Tuning an antibody against a staphylococcal DUF2977 protein

The surface covered by this antibody Fv had two parts. One was a loop at the N-terminus of the target, a DUF2977 domain-containing protein from Staphylococcus, where a phenylalanine sat beside a run of polar and acidic residues. The other was a largely hydrophobic patch around short helices, edged with charged side chains. All structures and binding effects described here were predicted by computation, and none was measured in a laboratory.

Target sequence: MEFQNEDENRNDELKLTLNDKDEVVGYAIIGGISGQIGVSYEKAPANFVDVFSPKYFLYKKGEFEINPDYKEPTNEM

Starting antibody: VH: QVQLKESGPGLVAPSQSLSITCTVSGFSLTKFYVHWVRQPPGKGLEWLGVISHNEKTDYNSALMSRLSINRDNSKSQVFLKLNSLQTDDTAIYYCARGTPFYKLLLIYWGQGTLVTVSA VL: DIQMTQSPASLSASVGETVTITCRASENIRKYLAWYQHKQGKSPQLLVYNADRLAEGVPSRFSGSGSGTQFSLKINSLQPEDFGSYYCQHYRSAPATFGGGTKLEIK

Backbone model:
């Protein structure tokens, strides 16, 4: 099997769930749910999956930003 | 925090085999691709091969007859084996990790381990 | 296999100067092109991906450009910490080959 950069099972676009403050609260590479928006994978930071936490990123006007108001969650798991 | 660390033999004689272990933490090998890269002294970076999240592999064409990559998920380890060593296999060997978006992009690197092939 | 041709092989420059390094692919790699910085005694570090996107923490004096087969890395206003080696790499498909490298030295 030849290795391509793109996973053959992934969505055509990265699916995001945003809240009313443009905070990214969820994402899907495979599948997804109603209400998510699709964005180009090229817009996301290369380490998106590694650093992702709900509300860590904002998505505004087609671009990701680190949320300046982000507070790391406590150990409430 | 994603970490990769190579551990190798240091010095190996020609005609023997090289085995290097990449121990990973902060991620599961079942979700990410791991690559091997080397740099001979005074030369550039050379891509060696990759193992996928489901253990498929691909290799540098010039080395594929001598090279194999395997893993052990339970130990969080990826293994590089290079047979029939020659002195020009002397290099710093690195393991590096891709991302789910960009499986072949090398975002996290180990510190490297020097392997010297010398009689 | 896709071949990556990087130039120049070495480059001397002074702090404060602007330099440009180029990379050419033997076939269309779209924007699947990365740039790495490699300083002696350290691991390579990703600088640019997707031809023109800066990796996290990379100063804005670095910029990448290009698509298809021709790509450039530009470093504005060189700083002492920028001297070292630079590599392009395509990542469209395996083998994900590197360019030959550029050694950037203090003039």
């Amino acid at each position: 099997m030849e290795f391509q950069n793109e996973d053959e099972n992934r969505n055509d676009e990265l699916k995001l769930t945003l809240n009313d403050k443009d905070e990214v609260v969820g994402y899907a590479i495979i599948g997804g749910i109603s209400g998510q928006i699709g964005v180009s994978y090229e817009k996301a930071p290369a380490n998106f999956v590694d650093v992702f936490s709900p509300k860590y990123f904002l998505y505004k006007k087609g671009e990701f930003e680190i949320n300046p108001d982000y507070k790391e969650p406590t150990n409430e798991m | 925090q994603v970490q990769l660390k190579e551990s190798g033999p240091g010095l190996v004689a020609p005609s023997q085999s090289l085995s290097i272990t990449c121990t990973v933490s902060g991620f599961s090998l079942t979700k990410f691709y791991v690559h091997w890269v080397r740099q001979p002294p005074g030369k550039g970076l050379e891509w060696l091969g990759v193992i996928s999240h489901n253990e498929k592999t691909d290799y540098n064409s010039a080395l594929m007859s001598r090279l194999s990559i395997n893993r052990d998920n339970s130990k969080s380890q990826v293994f590089l084996k290079l047979n029939s060593l020659q002195t020009d296999d002397t290099a710093i060997y690195y393991c590096a990790r891709g991302t789910p978006f960009y499986k072949l992009l090398l975002i996290y690197w180990g510190q490297g381990t020097l392997v010297t092939v010398s009689a | 296999d896709i071949q990556m041709t990087q130039s120049p092989a070495s480059l001397s420059a002074s702090v404060g100067e602007t330099v440009t390094i180029t990379c050419r692919a033997s076939e269309n790699i779209r924007k699947y092109l990365a740039w790495y910085q490699h300083k002696q005694g350290k691991s390579p570090q990703l600088l640019v991906y997707n031809a023109d996107r800066l990796a996290e923490g990379v100063p804005s004096r670095f910029s990448g450009s290009g698509s298809g087969t021709q790509f450039s890395l530009k470093i504005n206003s060189l700083q002492p910490e920028d001297f070292g080696s630079y590599y392009c790499q395509h990542y469209r498909s395996a083998p994900a080959t590197f360019g030959g490298g550029t050694k950037l030295e203090i003039k």

Antibody residues carry a VH or VL label, and those without one belong to the target. Numbering runs sequentially along each chain and follows no antibody convention.

In the starting model, VH Phe101 of CDR-H3 lay among Leu14, Ile29, Tyr41, Ala44, Phe48 and Val49 of the target. Both antibody chains gathered around Phe3 and Asn5 in the N-terminal loop, and VH Arg97 formed a salt bridge with Asp50. A script chose the substitutions, making each design from the best one so far, called the parent.

The first design had lysine in place of VH Asn54, histidine in place of VH Tyr102 and arginine in place of VH Lys103. Together they were predicted to be strongly beneficial, and this design became the parent. In CDR-H3, the tyrosine had rested against Asn5 and Ala46 and hydrogen-bonded to the backbone of Tyr41. The smaller histidine lay against Tyr41 and hydrogen-bonded to Asn5. Next to it, VH Arg103 kept the lysine's contacts with Asn5 and Asp7 and added a backbone-to-backbone hydrogen bond with Asn5. VH position 54, in CDR-H2, had no consistent contact before or after. Elsewhere, VH Phe32 met Val49 and VL Asn50 met Glu42. A better fit around Asn5 may have helped, but this design alone could not apportion the credit.

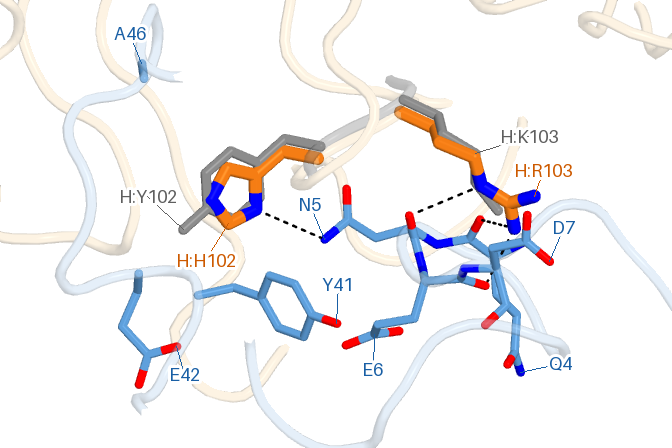
Arginine in place of VH Lys103 and histidine in place of VH Tyr102, with old side chains in gray, new ones in orange and target residues, including Asn5, Asp7 and Tyr41, in blue. Throughout, dashed lines are the polar contacts of just the one model drawn; the discussion ignores those that don't recur across predictions.

Glutamine in place of VH Ile107 was predicted to destabilize the complex greatly, so the parent was kept. Both side chains at this CDR-H3 position touched Ala46 and Asn47, but packing was lost elsewhere, between VH His102 and Tyr41, VH Arg103 and Asp7, and VL Tyr32 and Glu6. A polar amide is costly to shield from water without a hydrogen-bond partner, and it may have supported the loop less well than a hydrocarbon side chain.

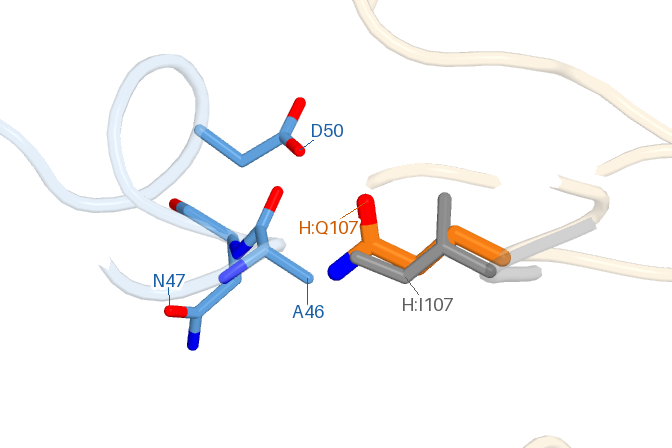
Glutamine in place of VH Ile107, beside target Ala46, Asn47 and Asp50.

The next design combined asparagine in place of VH Arg103, arginine in place of VH Leu104 and threonine in place of VL Arg53. It was predicted to be strongly deleterious and was dropped. In the parent, the two VH residues had between them engaged Gln4, Asn5 and Asp7, while VL Arg53 in CDR-L2 had reached Glu42, Lys43 and Glu63. The variant could not be placed reliably on the target, so its contacts were unknown. Disturbing both parts of the interface at once was a plausible cause.

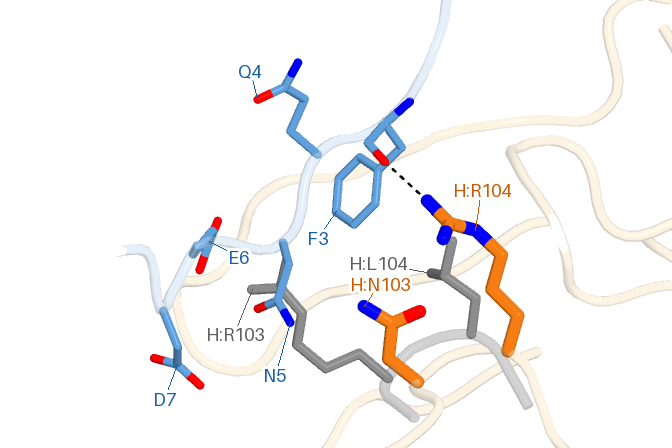
Arginine in place of VH Leu104 and asparagine in place of VH Arg103, with the target stretch from Phe3 to Asp7.

Lysine in place of VH Arg103, a return to the starting residue, was predicted to be deleterious, and the arginine stayed. The lysine still lay against Asp7 and even formed a salt bridge with it, but the backbone hydrogen bonds with Asn5 disappeared. Since both residues are positive, charge alone could not explain the preference, and arginine may have held the loop's backbone in better register with the target. This design isolated one of the first three substitutions and showed that it contributed to the predicted gain.

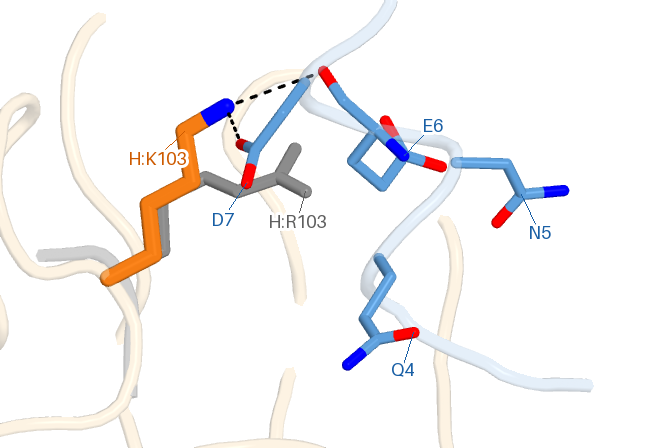
Lysine in place of VH Arg103, near target Gln4, Asn5, Glu6 and Asp7.

With alanine in place of VL Arg53, the complex was predicted to be greatly destabilized, and the parent stood. The arginine had lain along Glu42 and Lys43, hydrogen-bonded to their backbones and formed a salt bridge with Glu63. Alanine made no lasting contact. VL Arg30, VL Tyr32 and VL Asn50 picked up interactions with Glu42, while CDR-H3 lost some with Asn5, Asp7 and Tyr41. The arginine's reach and charge apparently outweighed any repulsion from the nearby positive Lys43.

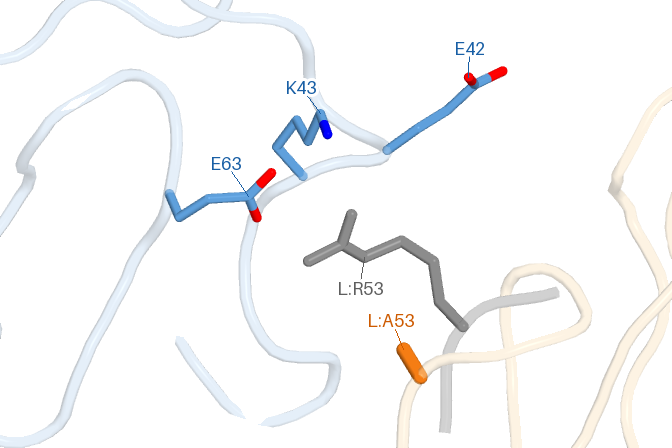
Alanine in place of VL Arg53, with target Glu42, Lys43 and Glu63.

Another design carried lysine in place of VH Arg97, tyrosine in place of VH Pro100 and tyrosine in place of VL Ser93. The set was predicted to be deleterious and was not kept. In CDR-H3, the lysine preserved the salt bridge with Asp50, and the tyrosine touched Ile29 and Val49 as the proline had. In CDR-L3, the serine had rested on Gln4, whereas its replacement only grazed Phe3 and Gln4. VH Thr99 gained contact with Ala46, but VH His102 left Tyr41 and VH Arg103 lost its hydrogen bonds with Asn5. Removing the rigid proline may have loosened CDR-H3, although that substitution was not tested alone.

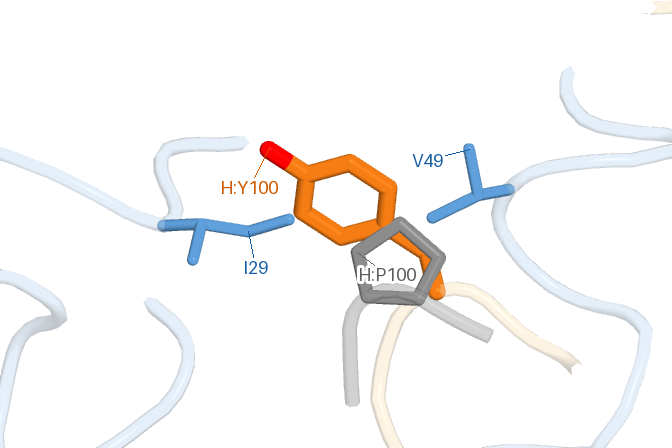
Tyrosine in place of VH Pro100, beside target Ile29 and Val49.

Serine in place of VL Glu56 was predicted to stabilize the complex, and this design became the parent. Either residue at this CDR-L2 position only brushed Asn47. Farther away, VH Phe101 gained contact with Tyr27 and VH Ile107 lost contact with Asn47. These changes did not clearly explain the gain. One possibility was that shedding a negative charge suited a target rich in acidic residues.

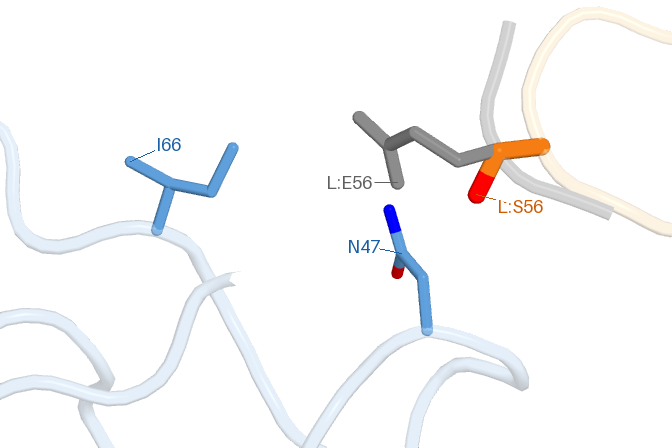
Serine in place of VL Glu56, with target Asn47 and Ile66.

Lysine in place of VH His102 was predicted to be strongly deleterious and was discarded. The histidine had lain against Tyr41, and the variant gave no dependable binding arrangement to compare with it. Histidine and the starting tyrosine both offered a flat ring here, so a flexible, charged chain may have fitted poorly beside the hydrophobic patch.

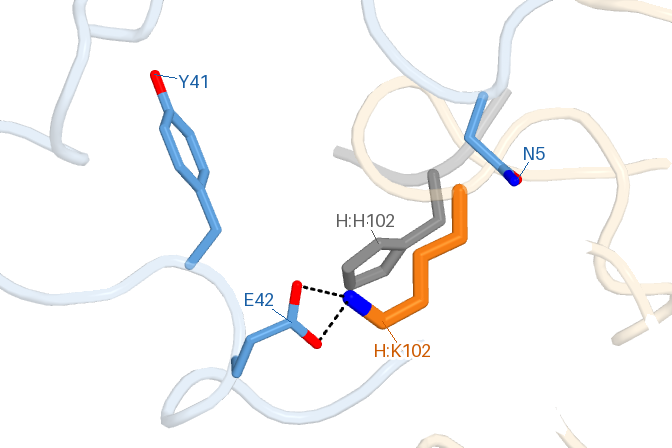
Lysine in place of VH His102, near target Asn5, Tyr41 and Glu42.

A design with arginine in place of VL Tyr32 was predicted to destabilize the complex, leaving the parent unchanged. This CDR-L1 tyrosine had covered Asn5 and Glu6 and hydrogen-bonded to Glu6. Arginine turned instead to Glu42 and formed a salt bridge. VH Pro100 gained a backbone hydrogen bond with Arg10 and VH His102 met Glu42, but VH Tyr33 lost its hydrogen bond to Asp7. VH Arg103 also lost its bonds with Asn5 and came near the similarly charged Arg10. The new salt bridge seemed a poor trade for the hold on the N-terminal loop.

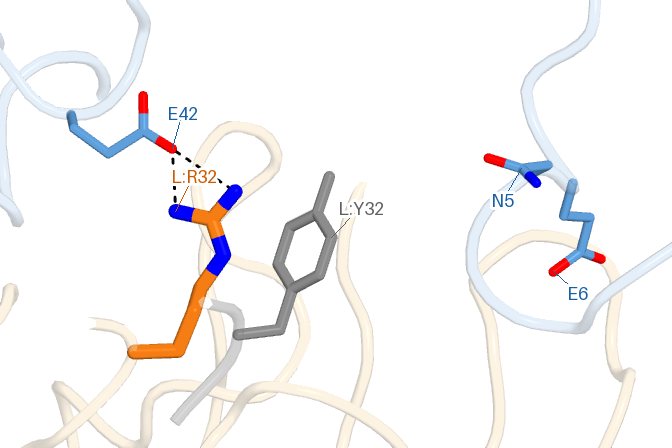
Arginine in place of VL Tyr32, with target Asn5, Glu6 and Glu42.

Next came arginine in place of VH Leu104, serine in place of VL Tyr91 and glycine in place of VL Ala94. The combination was predicted to be deleterious and was set aside. The leucine had contacted Gln4 and Asn5. In CDR-L3, the tyrosine had touched Asn5, and the alanine had held Phe3 through packing and a hydrogen bond between backbones. Afterward the arginine merely skimmed Phe3, and neither smaller residue kept a steady contact. The antibody shifted on the target, with VH Tyr33 moving from Asp7 to Asn5 and Glu6. The substitutions probably eroded the surface that cradled the loop, though their separate effects were unknown.

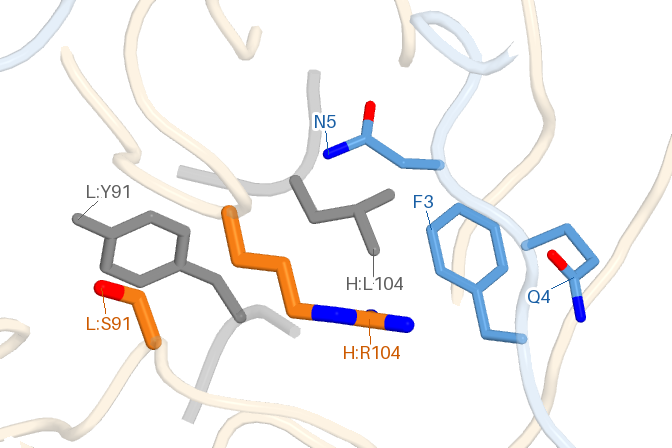
Arginine in place of VH Leu104 and serine in place of VL Tyr91, beside target Phe3, Gln4 and Asn5.

Tyrosine in place of VH Asp58 was predicted to destabilize the complex, so the aspartate remained. The new CDR-H2 side chain kept the contact with Phe3 and added a hydrogen bond to Glu6, and CDR-H3 gained hydrogen bonds too. However, VH Val50 and VH Ser52 lost touch with Phe3, and VH Tyr33 lost its bond to Asp7. The bulky ring may have nudged Phe3 out of its seat, at a cost the added bonds did not repay.

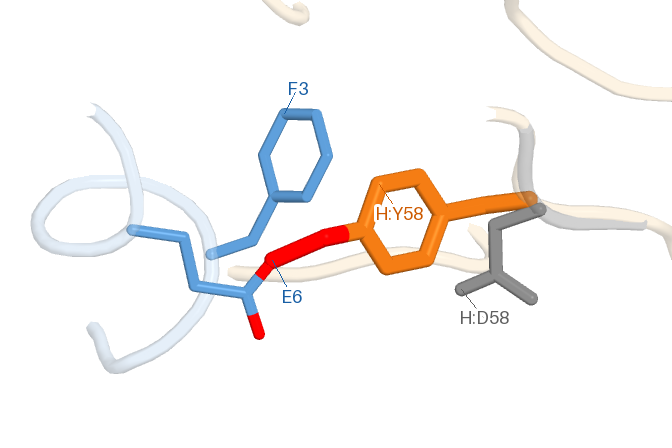
Tyrosine in place of VH Asp58, near target Phe3 and Glu6, with the parent overlaid on the new pose.

Aspartate in place of VL Arg53 was predicted to be strongly deleterious and was not carried forward. The packing against Glu42 and Lys43 and the salt bridge with Glu63 vanished, and the aspartate found no stable partner. Contacts of VH with Phe3, Asn5 and Tyr41 were also lost, despite new bonds elsewhere to Arg10 and Glu42. Repulsion from the glutamates may have contributed, but neutral alanine had also fared badly, so losing the arginine was the simpler explanation.

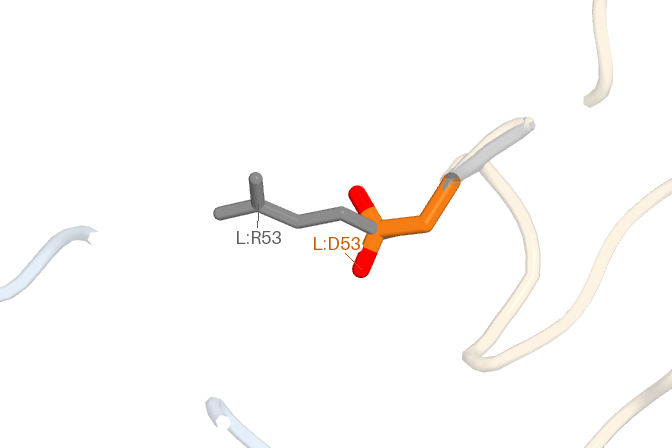
Aspartate in place of VL Arg53, with the parent overlaid on the new pose and no target residue near enough to draw.

Methionine in place of VH Lys56, glutamine in place of VH His102 and glutamate in place of VL Tyr49 were together predicted to destabilize the complex greatly. The parent was retained. Its lysine had touched Phe3 and its histidine Tyr41, while the framework tyrosine had rested on Ala46 and hydrogen-bonded to the backbones of Ala44 and Ala46. The variant's placement was too uncertain to read contacts from. Losing two rings and adding negative charge could each have hurt.

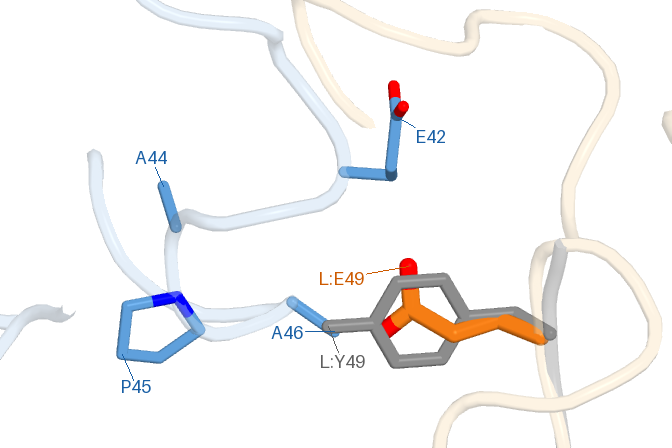
Glutamate in place of VL Tyr49, overlaid on the parent's pose, with target Glu42, Ala44, Pro45 and Ala46.

Leucine in place of VH Ile107 was predicted to be beneficial, making this design the parent. The isoleucine had by then touched only Ala46, whereas leucine reached Asn47 as well, and VH Phe101 gave up its contact with Tyr27. Reaching Asn47 could not be the whole reason, because glutamine had done so too. More likely, the site favored a hydrophobic side chain, and leucine's branching fitted it better than isoleucine's.

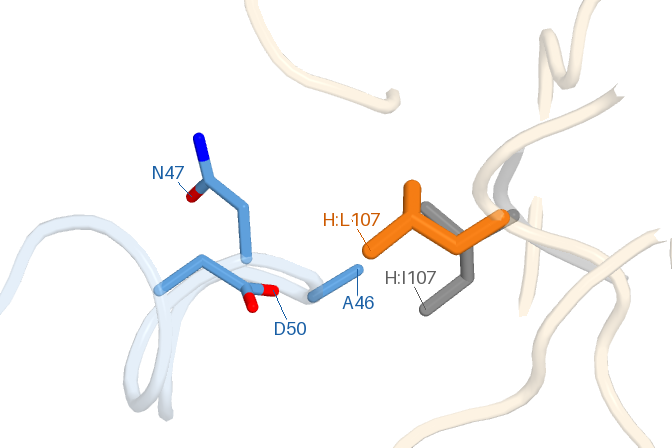
Leucine in place of VH Ile107, beside target Ala46, Asn47 and Asp50.

A design with methionine in place of VH Thr57, phenylalanine in place of VH Asp58 and glutamine in place of VH Leu105 was predicted to be strongly deleterious and was dropped. The aspartate had lain against Phe3, while the threonine and leucine had made only glancing contact with Phe3 and Asn5, respectively. No trustworthy model of the new interface emerged. The outcome echoed that of tyrosine at VH position 58, but either of the other substitutions could have been responsible.

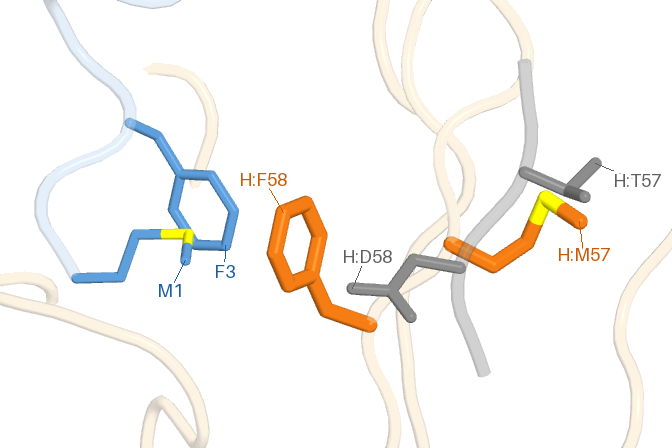
Phenylalanine in place of VH Asp58 and methionine in place of VH Thr57, near target Met1 and Phe3.

The best design overall carried VH Lys54, VH His102, VH Arg103, VH Leu107 and VL Ser56. Relative to the start, these substitutions were predicted to stabilize the complex greatly, and the interface was modelled with confidence.

Final antibody: VH: QVQLKESGPGLVAPSQSLSITCTVSGFSLTKFYVHWVRQPPGKGLEWLGVISHKEKTDYNSALMSRLSINRDNSKSQVFLKLNSLQTDDTAIYYCARGTPFHRLLLLYWGQGTLVTVSA VL: DIQMTQSPASLSASVGETVTITCRASENIRKYLAWYQHKQGKSPQLLVYNADRLASGVPSRFSGSGSGTQFSLKINSLQPEDFGSYYCQHYRSAPATFGGGTKLEIK

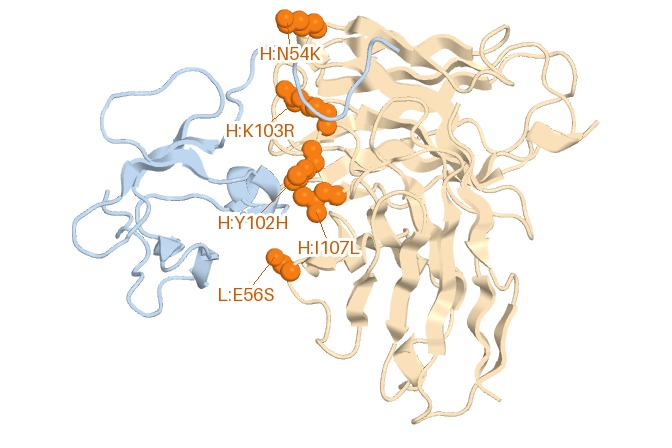
The whole final complex, with the target in pale blue, the antibody in pale orange and side chains that differ from the start as orange spheres.

The predictions favored a binder that held both parts of this surface. Along the N-terminal loop, that meant arginine at VH 103, with its backbone bonded to Asn5, and tyrosine at VL 32 against Asn5 and Glu6. VH Leu104, VL Tyr91 and VL Ala94 lined the same loop, though they were tested only in combinations. On the helical side, the predictions favored histidine at VH 102 against Tyr41, leucine at VH 107 against Ala46, and the long, positive arginine at VL 53 reaching Glu63. At the rim, serine was preferred to glutamate at VL 56. VH Phe101 in the hydrophobic patch, VL Tyr49 on the target's backbone and VH Arg97 at Asp50 were present from start to finish, but none was varied alone.

The predictions disfavored a short side chain at VL 53, a polar amide at VH 107, a flexible positive residue in place of the ring at VH 102 or VL 32, and a bulky ring at VH 58 beside Phe3. New salt bridges and hydrogen bonds did not rescue designs that gave up existing contacts with Phe3 or Asn5.